An asparagine on a helix, facing the binder between two glutamates, marked the centre of this site on the ribosomal subunit interface protein from Phaeodactylibacter. Beside the helix lay an exposed strand edge and a connecting loop. The binder was a nanobody, and its variants were compared one by one with the best design so far, called the baseline. All structures and changes in binding described here came from computation, not from measurement.

Target sequence: MKVQVNSTFEVNEYLNGVIEEKVSKLANYSDRITEAEVYLKIGEKRHRQPEDQIVELRLTVPGHTFFAEDHSDAFEKAVAGAADKVKRQLLKYKEQVTNHH

Starting nanobody: QVQLVESGGGMVQPGGSLRLSCAASGFPLSDRNNSWVRRAPGKGPEWVSTITRSNTVINYADSVKGRFTISRDNAKNTLYLQMNSLKPEDTALYYCAARDPSTGETHWGQGTQVTVSS

This is the structural model for those sequences.
Amino acid sequence: MKVQVNSTFEVNEYLNGVIEEKVSKLANYSDRITEAEVYLKIGEKRHRQPEDQIVELRLTVPGHTFFAEDHSDAFEKAVAGAADKVKRQLLKYKEQVTNHH
Amino acid sequence: QVQLVESGGGMVQPGGSLRLSCAASGFPLSDRNNSWVRRAPGKGPEWVSTITRSNTVINYADSVKGRFTISRDNAKNTLYLQMNSLKPEDTALYYCAARDPSTGETHWGQGTQVTVSS
Repeated sequence: MKVQVNSTFEVNEYLNGVIEEKVSKLANYSDRITEAEVYLKIGEKRHRQPEDQIVELRLTVPGHTFFAEDHSDAFEKAVAGAADKVKRQLLKYKEQVTNHH
Repeated sequence: QVQLVESGGGMVQPGGSLRLSCAASGFPLSDRNNSWVRRAPGKGPEWVSTITRSNTVINYADSVKGRFTISRDNAKNTLYLQMNSLKPEDTALYYCAARDPSTGETHWGQGTQVTVSS
């Protein structure tokens, strides 16, 4: 599964590896994913510094889009958090579809 | 010998399209992360897009998202940049780069000129 990433800065090798590991592997839970989009943002904090690195993840299947966001002091952690949130939504959605025929 | 050769640049009107190519020889592009970087007149280098060696993760700068598409044909050992809805601010010398993610070693091409003006 291809993952499209959008950012204002060039993404380093470590972060690209984390994105591939955490986001592209969501295909293991569904063969219906048509699009995965990651947005990397930095929050505006002039005098405070906690968790200003933001990841937004949008995952699309036919007829439905999943969305999650996470914040951390490192993009790698925020990617993992957002991916976990979308994974839970995806699995819940699959159970609902399977059980409501 | 290792070489990257860009082509496909030219002059185009605003709103037009161009497709850049970067042909690699002496090494497989798929062993490296591949990028497009541009340098506008009087400015420093600006990163545009990256495709990872696995072809699984694709990165775009915000300024080109939705207008530019990076792709790689491993059989032809060639990197592409499809540029649509071109604007005057896209005028630049466009370089391809292939970076070994484990060592940091980077091969660069010589660049191809893109000029967007009416």

Numbering runs sequentially along each chain and follows no antibody scheme. At the start, the nanobody's Thr56, Ile58, Tyr60 and Asp62 formed backbone hydrogen bonds with the target strand at Val3, Val5 and Ser7. CDR2 side chains met the target helix at Asn16, Ile19 and Glu20, while CDR3 reached its Glu13. Framework Trp47 rested against Phe9 and Glu10 of the target loop.

Round 1 combined Ser54Glu and Thr56Lys, and predicted binding was weaker. Both original CDR2 residues had hydrogen-bonded to target Glu20, and Thr56 also lay against it. The variant could not be placed reliably, so its contacts were unknown. Losing two hydroxyls and bringing a negative charge near Glu20 were plausible costs, though neither mutation was tested alone.

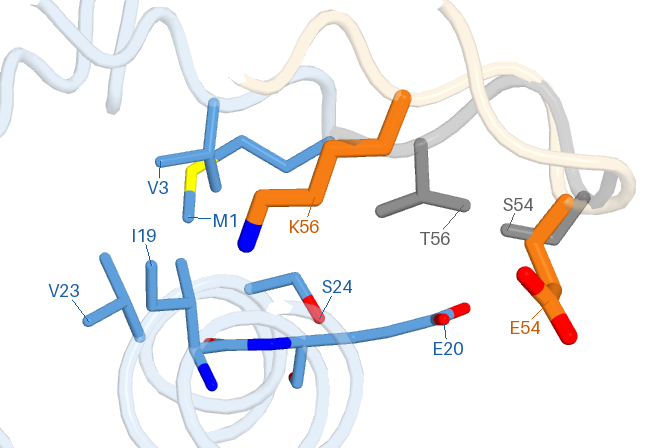
Ser54Glu and Thr56Lys overlaid on the baseline pose near target Val3 and Glu20, with old side chains gray, new ones orange and target residues blue. In every panel, a dashed line is a polar contact in that particular model; the discussion ignores those that don't recur across predictions.

In round 2, Asn59Tyr in CDR2 was predicted to strengthen binding. The asparagine had touched target Val5 and Val11 and hydrogen-bonded to Asn16. Tyrosine kept those contacts and added packing against Asn16 and Ile19, probably filling more of the space between strand and helix. Binder Val57 gained contact with target Val3, while Thr52 and Thr56 lost their packing on the helix and Arg99 lost its salt bridge to target Glu13. Tyr59 entered the baseline.

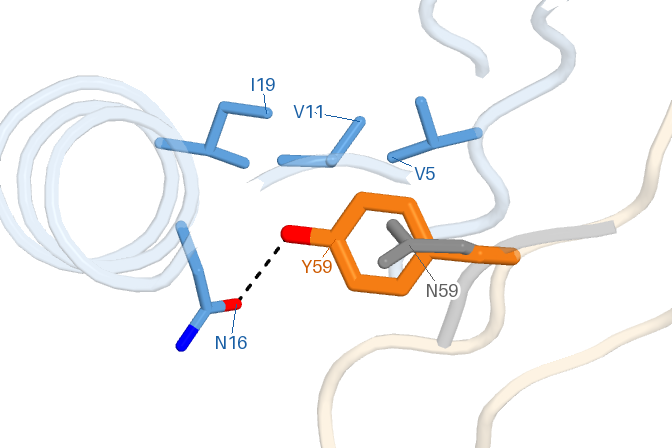
Asn59Tyr among target Val5, Val11, Asn16 and Ile19.

Val57Ala, in round 3, was expected to reduce affinity sharply. This CDR2 valine lay against target Val3 in the baseline and had covered Ile19 and Glu20 in the starting design. No dependable pose emerged for the variant, but alanine's lone methyl group was probably too small to cover that partly hydrophobic surface.

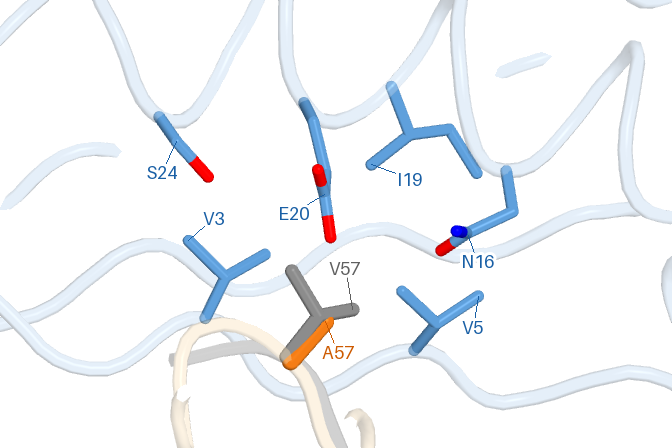
Val57Ala overlaid on the baseline pose near target Val3, Ile19 and Glu20.

Round 4 paired Thr52Asn with Ser54Gly, and predicted affinity was much lower. In the baseline, these CDR2 residues only grazed the target helix, Thr52 at Asn16 and Glu20, and Ser54 at Glu20. Such light contacts did not explain the size of the loss, and the variant's placement was uncertain. A change in loop shape was one possibility.

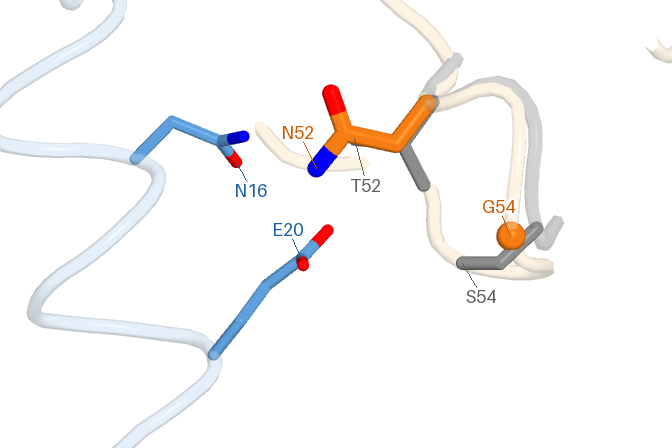
Thr52Asn and Ser54Gly on the baseline pose beside target Asn16 and Glu20.

With Tyr59Val in round 5, predicted binding was far weaker. Tyrosine had spanned target Val5, Val11 and Ile19 while hydrogen-bonding to Asn16. Valine's contacts could not be established, but its short, branched side chain had neither that reach nor a polar group to offer Asn16.

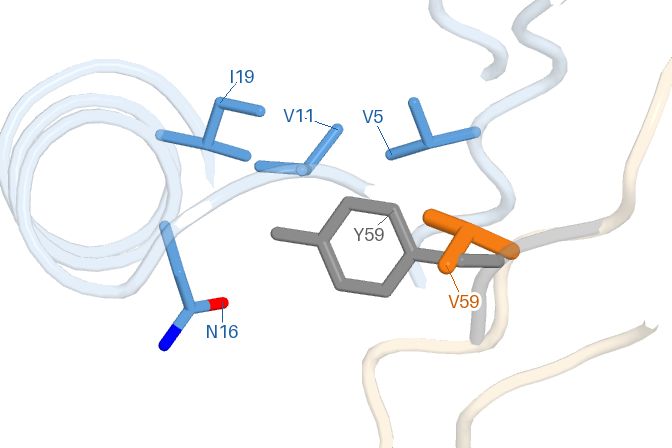
Tyr59Val on the baseline pose among target Val5, Val11, Asn16 and Ile19.

Round 6 tested Pro101His in CDR3, which was predicted to weaken binding. Proline had only brushed target Glu13, and the histidine variant had no trustworthy pose. With so little direct contact to lose, the cost may have come from removing proline's restraint on the loop or from adding a bulkier ring.

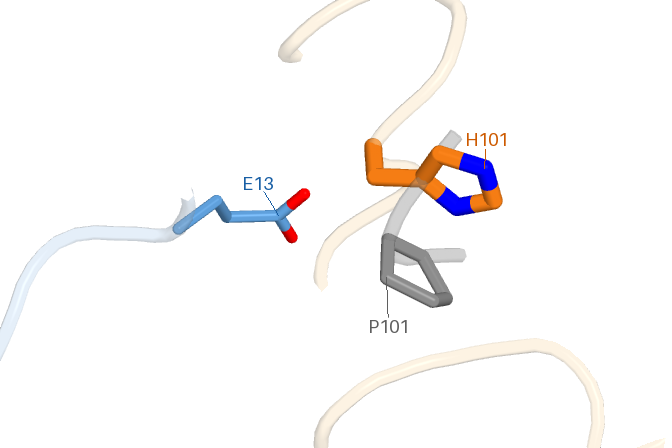
Pro101His beside target Glu13.

Arg99Asn, also in CDR3, gave much lower predicted affinity in round 7. Arginine had formed a salt bridge with target Glu13 at the start, although it made only marginal contact in this baseline. The variant's binding mode was unresolved. A positive charge may still have helped near this acidic helix, since electrostatic attraction does not require close contact.

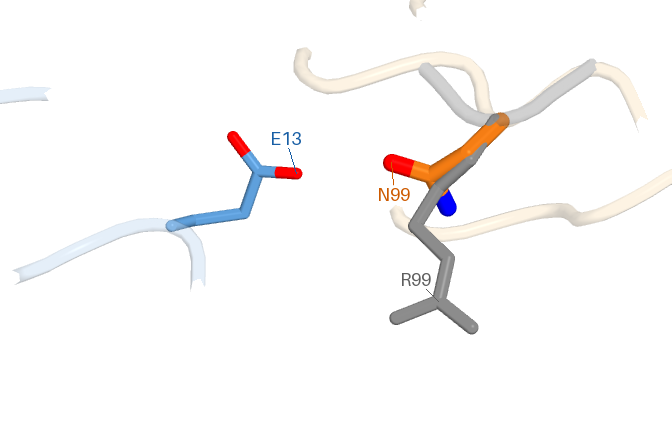
Arg99Asn overlaid on the baseline pose near target Glu13.

In round 8, Tyr59Ile was expected to reduce affinity greatly. Isoleucine might have suited the target's Val5, Val11 and Ile19, which tyrosine had touched, but its side chain could not replace the hydrogen bond to Asn16. Like valine, it yielded no reliable complex, suggesting that hydrophobic character alone was insufficient here.

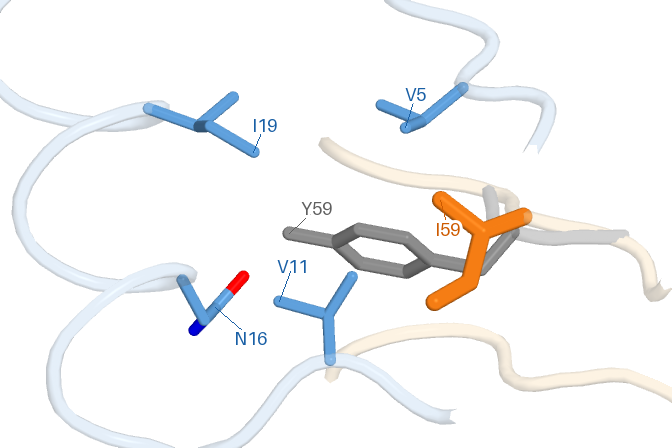
Tyr59Ile on the baseline pose among target Val5, Val11, Asn16 and Ile19.

Round 9 introduced Asn33Asp in CDR1, and predicted binding was much weaker. Asparagine had hydrogen-bonded to target Glu13. Aspartate has nearly the same shape but trades the amide's hydrogen-bond donor for a negative charge. Repulsion from Glu13 was therefore a likely cause, although the new contacts could not be determined.

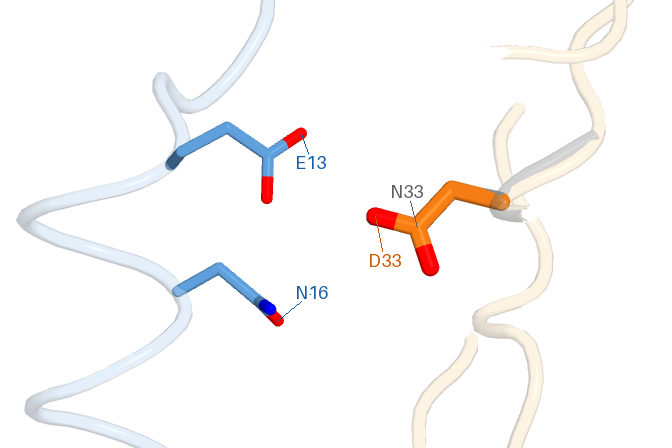
Asn33Asp on the baseline pose near target Glu13 and Asn16.

Thr56Pro, the mutation in round 10, was predicted to weaken binding severely. The backbone of this CDR2 threonine had paired with that of target Val3. Proline lacks a backbone amide hydrogen and restricts the chain's angles, so it probably disturbed the strand pairing. The modelling gave no clear alternative arrangement.

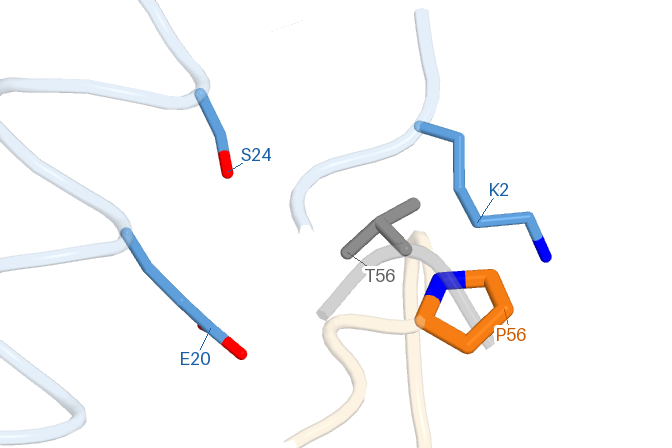
Thr56Pro overlaid on the baseline pose near target Lys2, Glu20 and Ser24.

For Arg99Tyr in round 11, predicted affinity was far lower. Arginine's faint contact with target Glu13 again explained little, and the variant could not be positioned with confidence. A small amide and a large aromatic had now fared alike, consistent with a need for arginine's charge or its flexible reach.

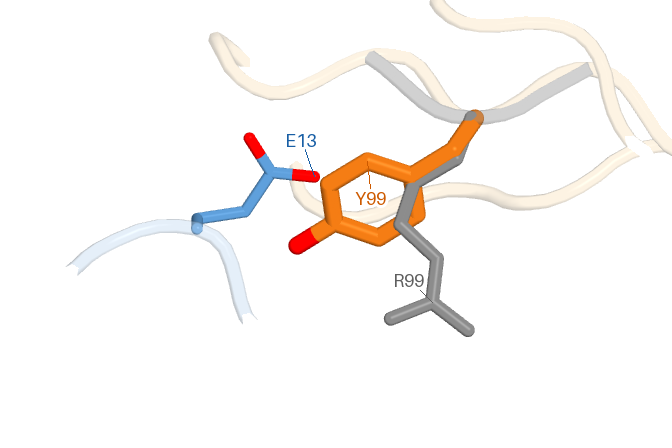
Arg99Tyr on the baseline pose beside target Glu13.

Round 12 combined Thr52Ser and Tyr59Met, which together were expected to reduce affinity markedly. Serine removed a methyl group from a residue that skimmed target Asn16 and Glu20. Methionine gave up the ring and hydroxyl of a tyrosine that had both packed against and hydrogen-bonded to Asn16. Without a dependable pose or separate variants, the loss could not be assigned to either.

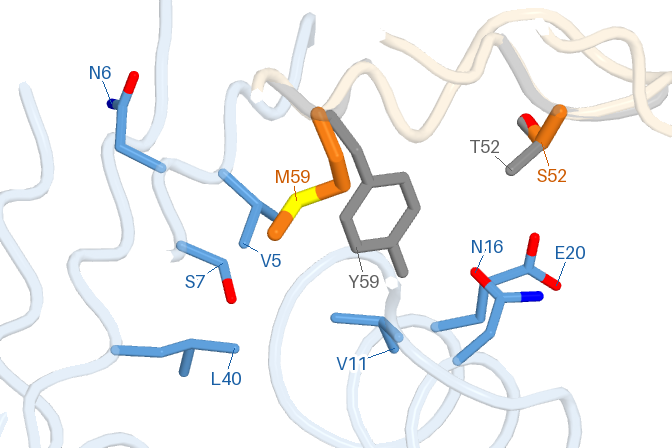
Thr52Ser and Tyr59Met on the baseline pose near target Val5, Val11, Asn16 and Glu20.

Round 13 tested Thr52Asn alone, and predicted binding was far weaker. This mutation was thus sufficient for a large loss without the Ser54Gly of round 4. Threonine's slight contacts with target Asn16 and Glu20 did not show why, and asparagine's were uncertain. It may have fitted poorly with its CDR2 neighbours in this baseline.

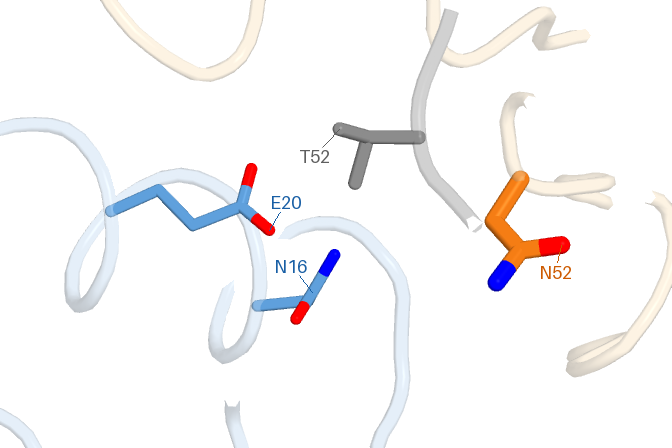
Thr52Asn beside target Asn16 and Glu20.

Ile58Leu in round 14 was expected to enhance affinity, and it was carried forward. Before and after, this CDR2 position made the same backbone hydrogen bonds to target Val3 and Val5, so the contacts did not account for the gain. Moving the side-chain branch away from the backbone may have eased the local fit.

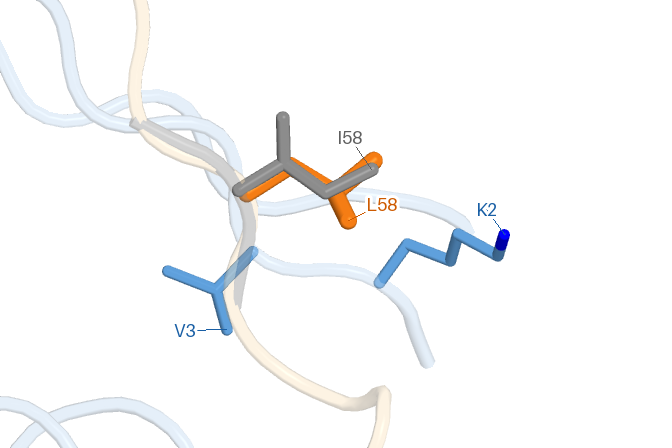
Ile58Leu next to target Lys2 and Val3.

In round 15, Asn33Gln gave lower predicted affinity than the baseline, which now held Leu58 and Tyr59. Asparagine's hydrogen bond to target Glu13 gave way to a glancing contact. Glutamine carries the same amide on a chain one carbon longer, which apparently misplaced it in this setting.

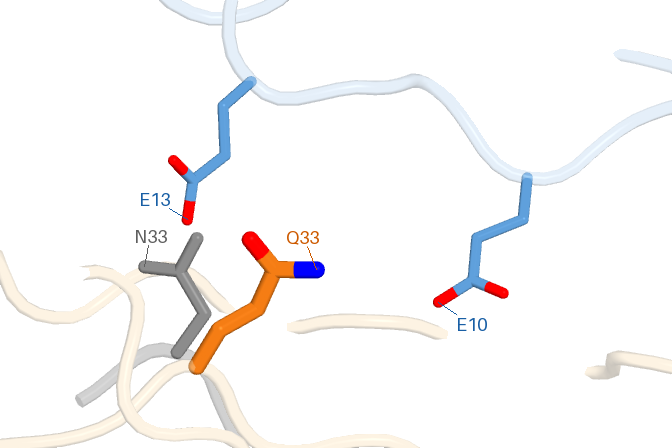
Asn33Gln near target Glu10 and Glu13.

Round 16 joined Asn33Gln with Asn55Gly, and the pair was predicted to weaken binding. Gln33 again lacked the hydrogen bond, only grazing target Val11 and Glu13. Neither asparagine nor glycine at CDR2 position 55 contacted the target consistently, and framework Asp62 lost its packing against target Ser7. Any flexibility from glycine did not rescue the glutamine.

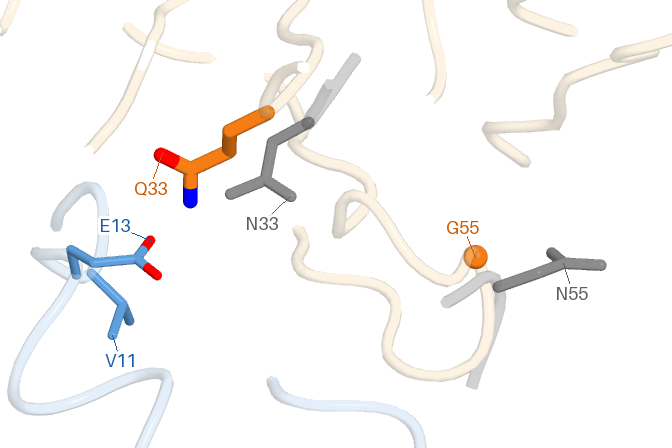
Asn33Gln and Asn55Gly with target Val11 and Glu13.

Round 17 paired Thr52Asn with Tyr59Asn, and predicted binding was stronger. Both entered the baseline, returning position 59 to its starting residue. Asn59 kept the hydrogen bond to target Asn16 but lost tyrosine's packing, while Asn52 only brushed target Glu20. Binder Asn55 gained a hydrogen bond to target Lys2, and Val57 lost its packing on target Val3.

Since Thr52Asn had fared badly alongside Tyr59, the two positions appeared coupled, perhaps because a smaller residue at 59 let CDR2 settle differently. Leu58 had also arrived since round 13 and could have contributed.

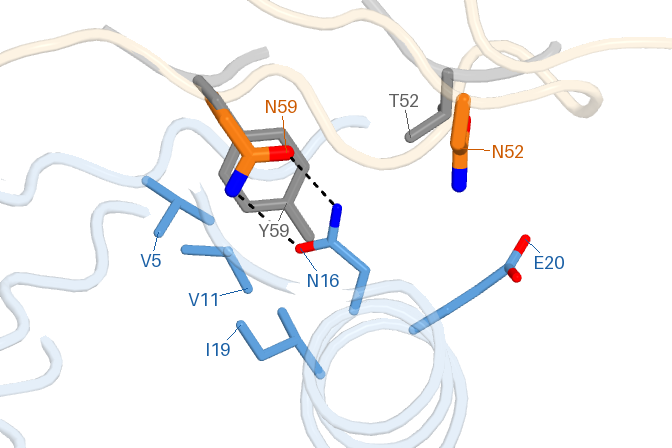
Thr52Asn and Tyr59Asn among target Val5, Val11, Asn16, Ile19 and Glu20.

In round 18, Asn33Gln was expected to enhance affinity, and it was kept. In this baseline Asn33 scarcely reached target Glu13, so it had no hydrogen bond there to lose. Glutamine hydrogen-bonded to target Asn16 and the backbone of Val11, lay against Glu13, and bonded to Glu13 through its own backbone.

Binder Ser35 gained a hydrogen bond to target Glu10, and Val57 and Asn59 gained packing on target Asn16 and Val5, respectively. Binder Asp62 gave up a hydrogen bond to target Ser7 and its packing on Ser7 and Thr8. The contrast with round 15 suggested that the changes at 52 and 59 had made glutamine's extra length useful.

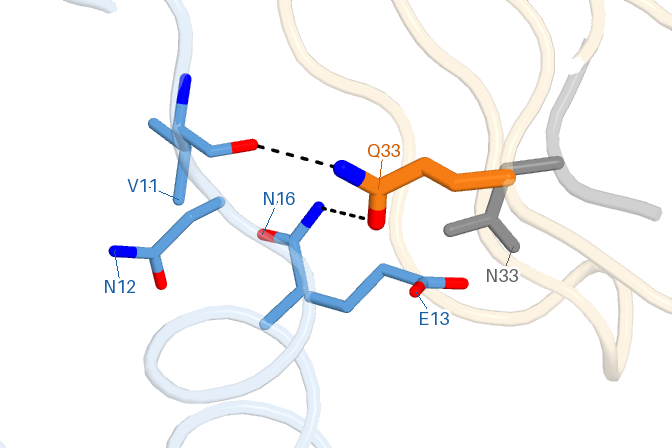
Asn33Gln beside target Val11, Asn12, Glu13 and Asn16.

The best design overall came from round 18 and differed from the start by Asn33Gln, Thr52Asn and Ile58Leu. Its predicted binding was far stronger than that of the starting nanobody, and its interface was modelled with confidence.

Final nanobody: QVQLVESGGGMVQPGGSLRLSCAASGFPLSDRQNSWVRRAPGKGPEWVSTINRSNTVLNYADSVKGRFTISRDNAKNTLYLQMNSLKPEDTALYYCAARDPSTGETHWGQGTQVTVSS

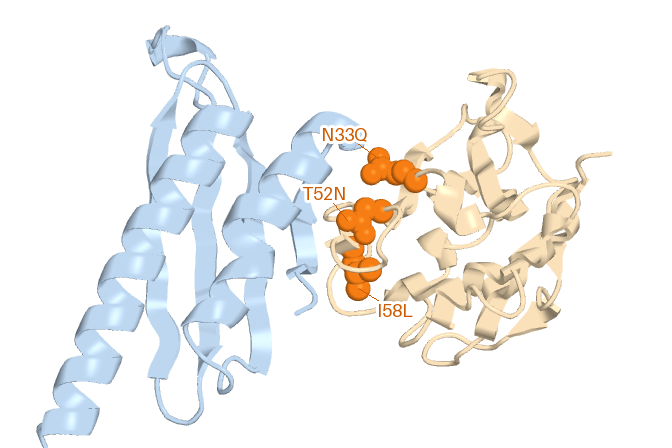
The whole final complex, with the target pale blue, the nanobody pale orange and side chains that differ from the start as orange spheres.

Overall, the predictions favored a binder whose backbone at 56, 58, 60 and 62 paired with target Val3, Val5 and Ser7, with leucine preferred to isoleucine at 58. Against the helix, the best design used the small hydroxyl side chains of Ser54 and Thr56 for target Glu20, and hydrophobic Val57 for Ile19 and its neighbours. Position 59 did best with a side chain able to hydrogen-bond to target Asn16: tyrosine alongside Thr52, or asparagine alongside Asn52. Position 33 favored a neutral amide, with glutamine preferred only in the latter setting. Framework Trp47 on target Phe9 and Glu10, and Lys65 on target Asn6 and Tyr39, flanked the site but were never varied.

The predictions argued against proline at 56, alanine at 57, purely aliphatic residues at 59, acidic side chains facing the target's glutamates, and the replacements tried for Arg99 and Pro101. They also favored choosing positions 33, 52 and 59 together, because the same mutation could fare differently once the others had changed.